# Tuning a minibinder against a Helicobacter protein

The chemical problem at this site was how to cover a surface where acidic side chains and serine hydroxyls sat among hydrophobic and aromatic groups. Burying a hydrophobic group usually pays, but pulling water off a polar one is costly unless the binder supplies a new partner.

The target was a putative hypothetical protein from Helicobacter: MKFDKLQDKHCENIIKFLMQKKKSFILWCKIDEVSFDPPLPASILQDFRPISPFVLAGYTFESLALTERGISFEAGFGSENIGSIVEMDLSSILQIAITVGEKESVIFVRLDSKKIFVEESLEEEEMKRSMEAILSNPHNKQYL

The starting design was a 63-residue minibinder: MTREELAEYARRVIARAKANREKLPNPNVAIRHLERALRDWEAGGRTSDAELEKRARLVESYL

A model of the two together, with the target as the first chain:
Amino acid sequence: MKFDKLQDKHCENIIKFLMQKKKSFILWCKIDEVSFDPPLPASILQDFRPISPFVLAGYTFESLALTERGISFEAGFGSENIGSIVEMDLSSILQIAITVGEKESVIFVRLDSKKIFVEESLEEEEMKRSMEAILSNPHNKQYL
Amino acid sequence: MTREELAEYARRVIARAKANREKLPNPNVAIRHLERALRDWEAGGRTSDAELEKRARLVESYL
């Protein structure tokens, strides 16, 4: 199982646990990968940063659902409380935080698998080259 | 609850929500979200019987 898929599974499992415990949380998401239905007005969309939070509390929390794509929930935006269904892939979720007392505690962080596993990939190539050298030497054939 | 009874229940809640829009915080969104759940459930998607009932009861609780 690739690390990205493991992270998606961990993210989903954390969300399921928070739903079971009825614990409100904050999602930090790549906004360009989030869907809004109906679409939000440009005046609201322009205020989102590339990584933006969604607060899953109250009614929005109660509306949270697991979908084929990932998750969906109902949220209101702006001073006029413009409503939309928010939906995203689990891969769009970069952090999950909860409030403990008055402090935010991060309980999920998505890591860039390319940065973490570069060393392992190099080690695999060195192992492959070493094995090829061993196999090409007649004296080493007994190791097969 | 049978599959047919659940479908009728969800449809009835949707109809009641449409008739009582003022009781919901974001009626168009709430109705649409429940309608999406019903369609996914009918298509054999990820929405379970229990999940559809839960979401229908959430909407009904405001009505």

All structures and binding outcomes here were computed, and none was measured. Each trial was built on and compared with the parent sequence, meaning the best design up to that point. Mutations always refer to the binder.

## Trial 1: V29I

V29, in binder helix 2, rested against target E74, G83 and S84. Predicted affinity following V29I turned out lower. Isoleucine kept those contacts and also reached target P38, so the contacts alone did not explain the loss. The extra bulk may have fitted poorly.

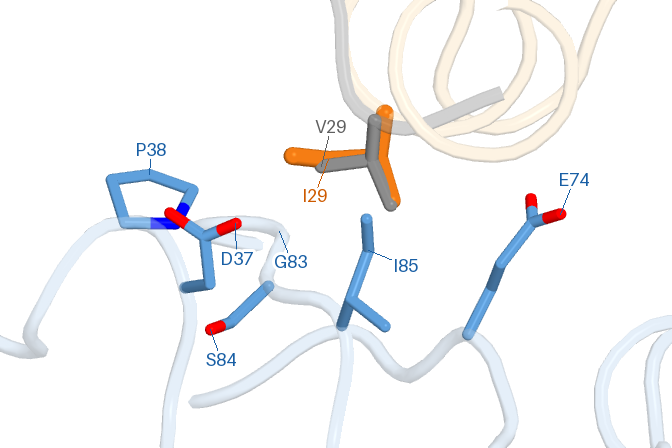
V29I near target P38, E74, G83 and S84, with the old side chain gray, the new one orange and target residues blue. Each close-up shows one of several predicted models, with close polar atoms joined by dashes; the text counts only contacts that most of the models share.

## Trial 2: A30S and R55F

A30 in helix 2 grazed target Y59 and E74, while R55 in helix 3 lay against target A65. Model output for the pair showed impaired binding.

S30 hydrogen-bonded to target Y59 and E74, F55 stayed on target A65, and binder K54 gained a hydrogen bond to the target L64 backbone. Burying a hydroxyl or removing a positive charge could have outweighed the new bonds, but neither mutation was tested alone.

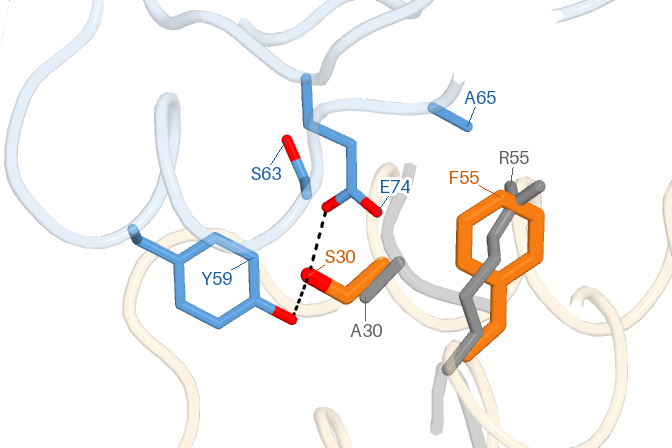
A30S and R55F with target Y59, S63, A65 and E74.

## Trial 3: N26Y and H33L

Binder loop residue N26 brushed target N81, I82 and G83. H33 in helix 2 sat against target S63, F73, E74 and I85 and hydrogen-bonded to S72 and E74. The double variant was predicted to bind far worse. It gave no reliable bound structure, and the blame could not be divided between the mutations.

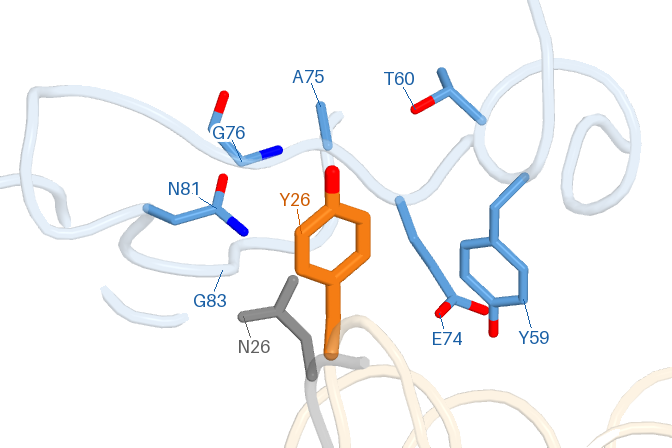
N26Y with target Y59, E74, N81 and G83.

## Trial 4: H33M

H33M alone replaced the ring that bonded to target S72 and E74 with a flexible, nonpolar chain. So here was the deal: predicted binding was far worse. The binder could not be placed with confidence, plausibly because methionine had no hydrogen bond to donate to those polar groups.

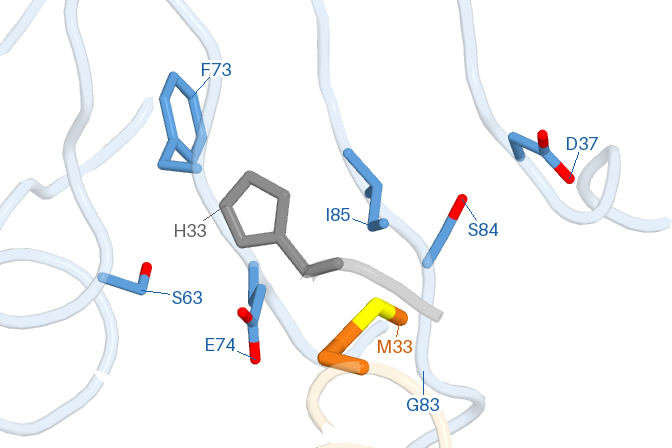
H33M with target S63, F73, E74 and I85.

## Trial 5: V29I and R36I

V29I, over target E74, G83 and S84, was combined with R36I. In helix 2, R36 had formed salt bridges with target D37 and E87 and touched I85. For this pair, modelled binding went down sharply, and no dependable pose emerged. Losing the salt bridges probably hurt, though V29I had already been unfavorable alone.

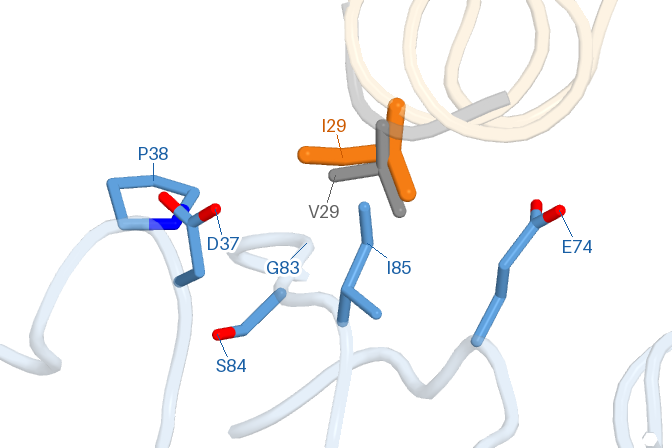
V29I with target D37, P38, E74 and I85.

## Trial 6: R36Y

R36Y changed only the arginine that bridged target D37 and E87. Computed affinity turned out much lower. Tyrosine still touched target I85 and hydrogen-bonded to D37, but both salt bridges were gone, suggesting that a neutral donor could not replace a cation beside these carboxylates.

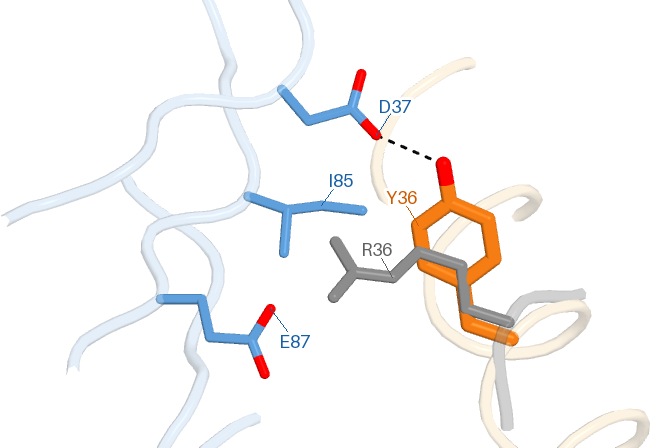
R36Y with target D37, I85 and E87.

## Trial 7: H33R

H33R put a longer, charged side chain where histidine had bonded to target S72 and E74. Model output showed improved binding, and this variant became the parent sequence.

R33 formed a salt bridge with target E74 and hydrogen-bonded to the S72 side chain and the backbones of S63 and S72. Its guanidinium group probably suited this cluster of acceptors because it can donate in several directions. Elsewhere, binder P25 and N26 gained hydrogen bonds to target N81, while binder R32 and R36 lost contact with target I85, and R36 lost its bridge to target E87.

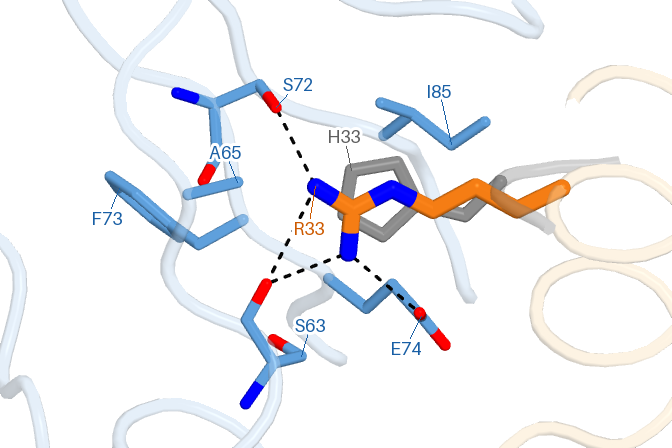
H33R with target S63, S72, F73 and E74.

## Trial 8: V29L

In the new parent sequence, V29 touched target E74, G83, S84 and I85. The V29L variant was expected to bind worse. Leucine kept the same neighbors, but binder N26 lost its hydrogen bond to the target N81 backbone and its contact with G83. As with isoleucine, a larger side chain may have disturbed a close fit.

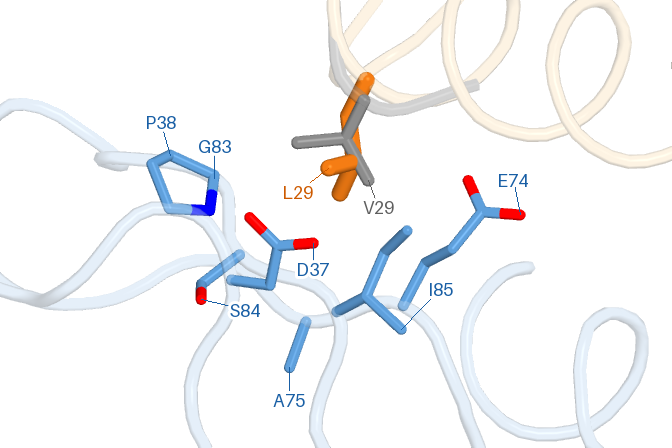
V29L with target E74, G83, S84 and I85.

## Trial 9: E35K and W41V

Neither E35 nor W41, both in binder helix 2, touched the target consistently. The deal with this variant was that it bound better in the model, so both mutations were carried forward.

The new residues made no lasting target contact either. Binder R32 gained packing against target P38 and I85 while losing its packing and backbone hydrogen bond with D37. A more positive binder may have suited the acidic site, or the helix may have settled differently, but neither mutation could be credited separately.

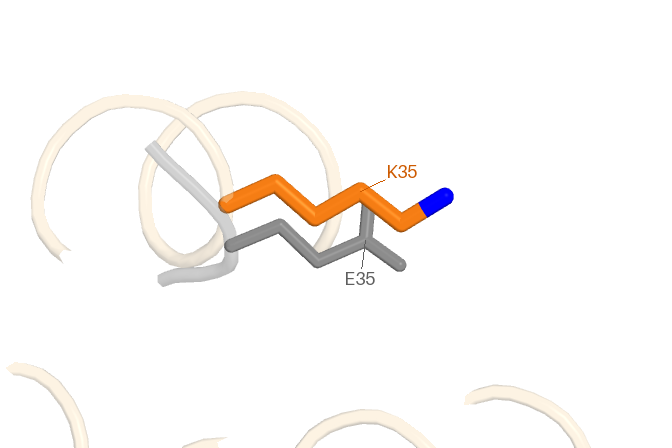
E35K, with no target residue close enough to be drawn.

## Trial 10: L58V

L58 in helix 3 lay against target Y59, E62 and S63. With L58V, predicted binding stayed about where it was, and the parent sequence kept leucine. Valine reached only target E62, which suggested that the other contacts contributed little.

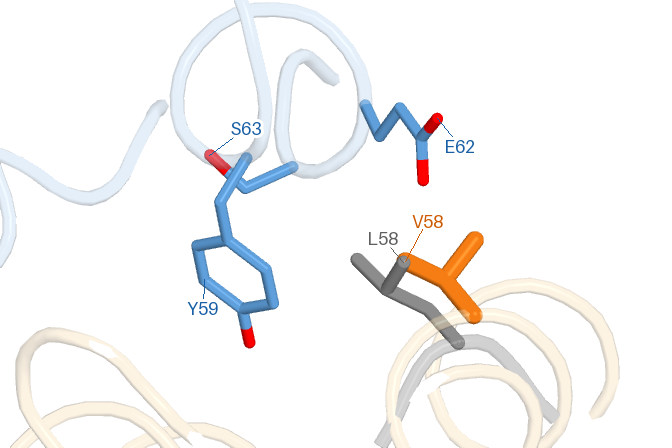
L58V with target Y59, E62 and S63.

## Trial 11: R33I

R33I put a branched hydrocarbon in place of the arginine that engaged target S63, S72 and E74 and touched F73 and I85. Predicted affinity turned out far lower, with no trustworthy bound arrangement. Like methionine, isoleucine presumably left the target's polar groups without partners.

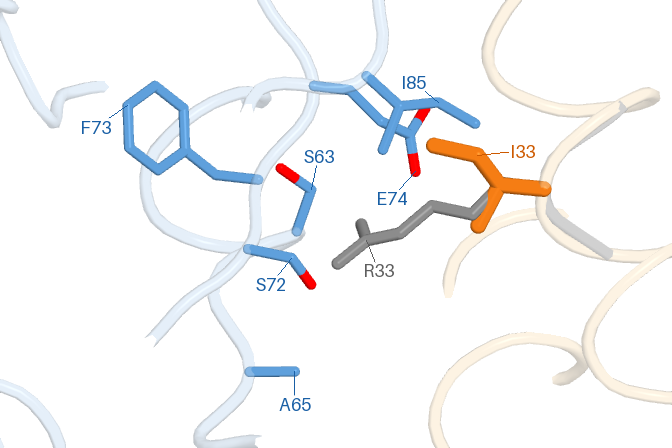
R33I laid onto the earlier design's pose, with target S63, S72, E74 and I85.

## Trial 12: R46T and L58E

Binder loop residue R46 formed a salt bridge with target E68, and L58 rested on target Y59, E62 and S63. Model output for the pair showed severely impaired binding and no settled pose. R46T removed a favorable charge and L58E put an acid near target E62, so either or both could have been responsible.

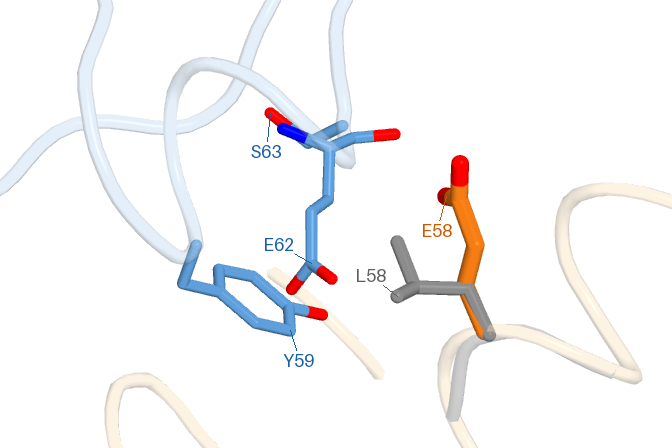
L58E laid onto the earlier design's pose, with target Y59, E62 and S63.

## Trial 13: R33K

R33K kept the positive charge while changing the group that bonded to target S63, S72 and E74. The variant was predicted to bind far worse, and its position on the target was uncertain. Charge alone was apparently insufficient. Arginine and histidine both spread their nitrogens across a flat group, a geometry that lysine's single amine cannot copy.

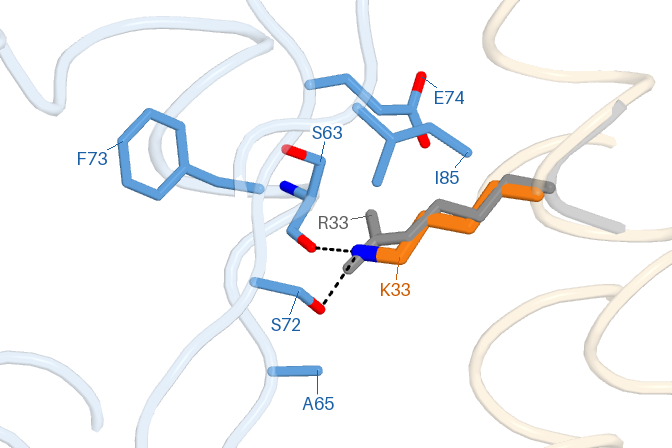
R33K with target S63, S72, F73 and E74.

## Trial 14: E51Q and R55H

In binder helix 3, E51 skimmed target A65 and R55 hydrogen-bonded to the target S63 backbone. Here was the deal with this pair: predicted binding was better, and both mutations joined the parent sequence.

Q51 hydrogen-bonded to the target L66 backbone, H55 only grazed target A65, and binder R32 regained its packing against target D37. Trading an acid for a hydrogen-bonding amide may have helped, although the two mutations were not separated here.

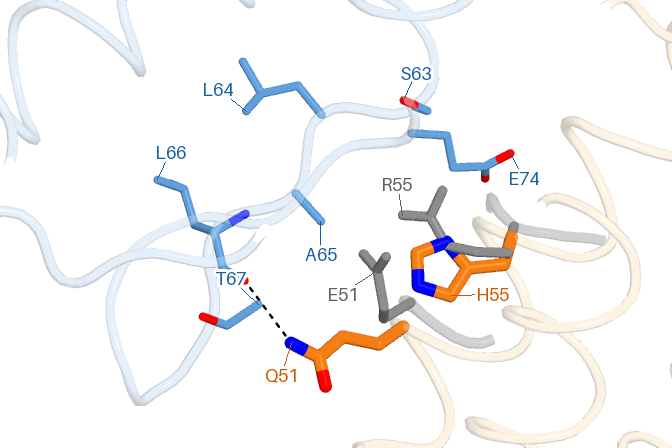
E51Q and R55H with target S63, A65, L66 and T67.

## Trial 15: P25L and R32W

Binder loop residue P25 leaned on target Y59, and its backbone bonded to target N81. R32 in helix 2 touched target D37, P38 and I85 and formed a salt bridge with D37. With both changed, computed binding went down steeply.

L25 hardly reached target Y59 and N81. W32 touched target D37 and I85 and hydrogen-bonded to D37, but offered no salt bridge. A looser loop, the missing charge or both could explain the loss.

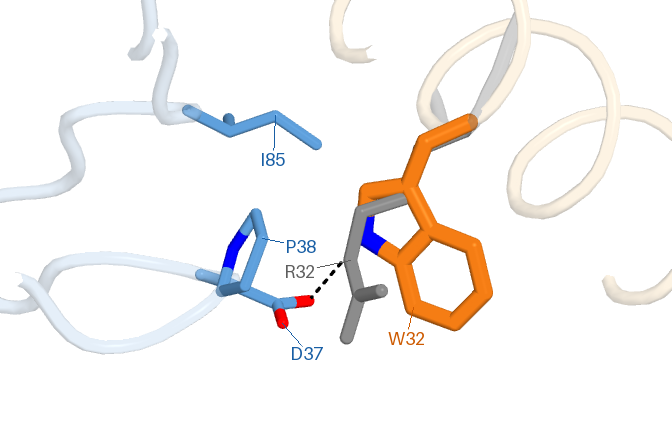
R32W with target D37, P38 and I85.

## Trial 16: R33H and Q51E

These mutations restored starting residues where R33 had bonded to target S63, S72 and E74, and Q51 to the target L66 backbone. Predicted affinity turned out lower. H33 touched target E74 and I85 but hydrogen-bonded only to E74, and E51 merely brushed target A65 and T67. The lost backbone bonds and salt bridge were a likely cause.

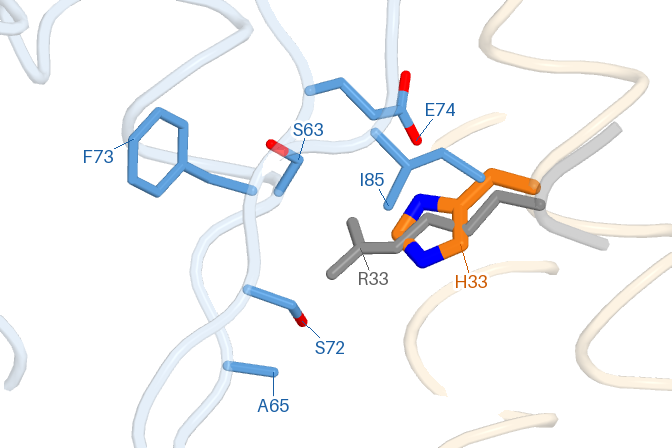
R33H with target S63, S72, E74 and I85.

## Trial 17: V29P and R33H

V29 covered target E74, G83, S84 and I85, next to the bonds from binder R33 to target S63, S72 and E74. Model output for the pair showed greatly impaired binding.

P29 touched only target G83 and S84, while H33 bonded to target S72 and E74 without a salt bridge. Binder H55 gained a bond to target E74, but binder P25 lost its bond to target N81. Proline may have distorted helix 2, adding to the cost of losing arginine.

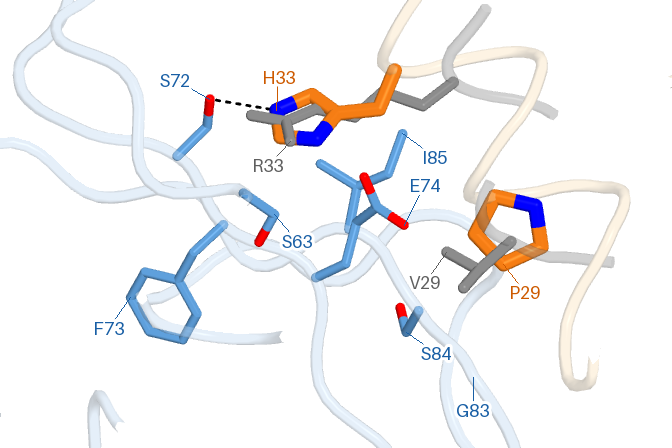
V29P and R33H with target S72, E74, G83 and S84.

## What the predictions favored

The best design came from trial 14. It carried H33R, E35K, W41V, E51Q and R55H and was predicted to bind far better than the start, with a confidently modelled interface.

Its sequence was: MTREELAEYARRVIARAKANREKLPNPNVAIRRLKRALRDVEAGGRTSDAQLEKHARLVESYL

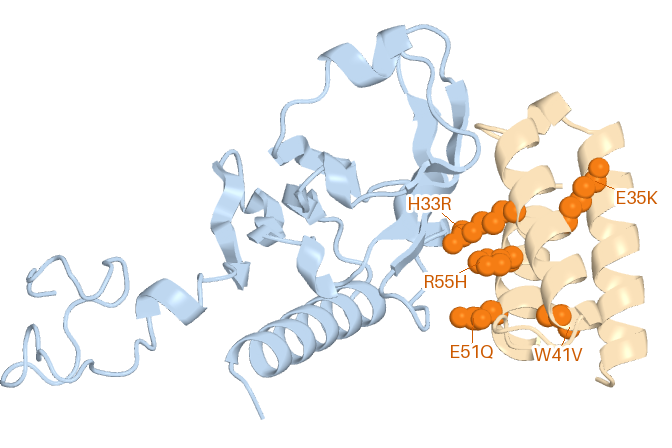
The final complex, with the target pale blue, the binder pale orange and side chains that differ from the start as orange spheres.

The predictions favored an arginine-rich face on binder helix 2. R33 engaged target S63, S72 and E74, R32 paired with target D37, and R36 bridged target D37 and E87. Beside them, binder position 29 did best as a compact valine.

Around that core, binder P25 and N26 held target N81, and binder R46 paired with target E68. In helix 3, Q51 and K54 bonded to the target backbone, while L58 and Y62 covered target Y59 and E62. Position 58 also tolerated valine.

The clearest things to avoid in the binder were nonpolar residues or lysine at 33, larger aliphatic residues at 29, and tyrosine in place of the cation at 36. Proline at 29, tryptophan at 32 and glutamate at 58 were suspect, but were tested only in pairs. Overall, the predictions favored positive charge and well-placed hydrogen-bond donors over simply adding contacts.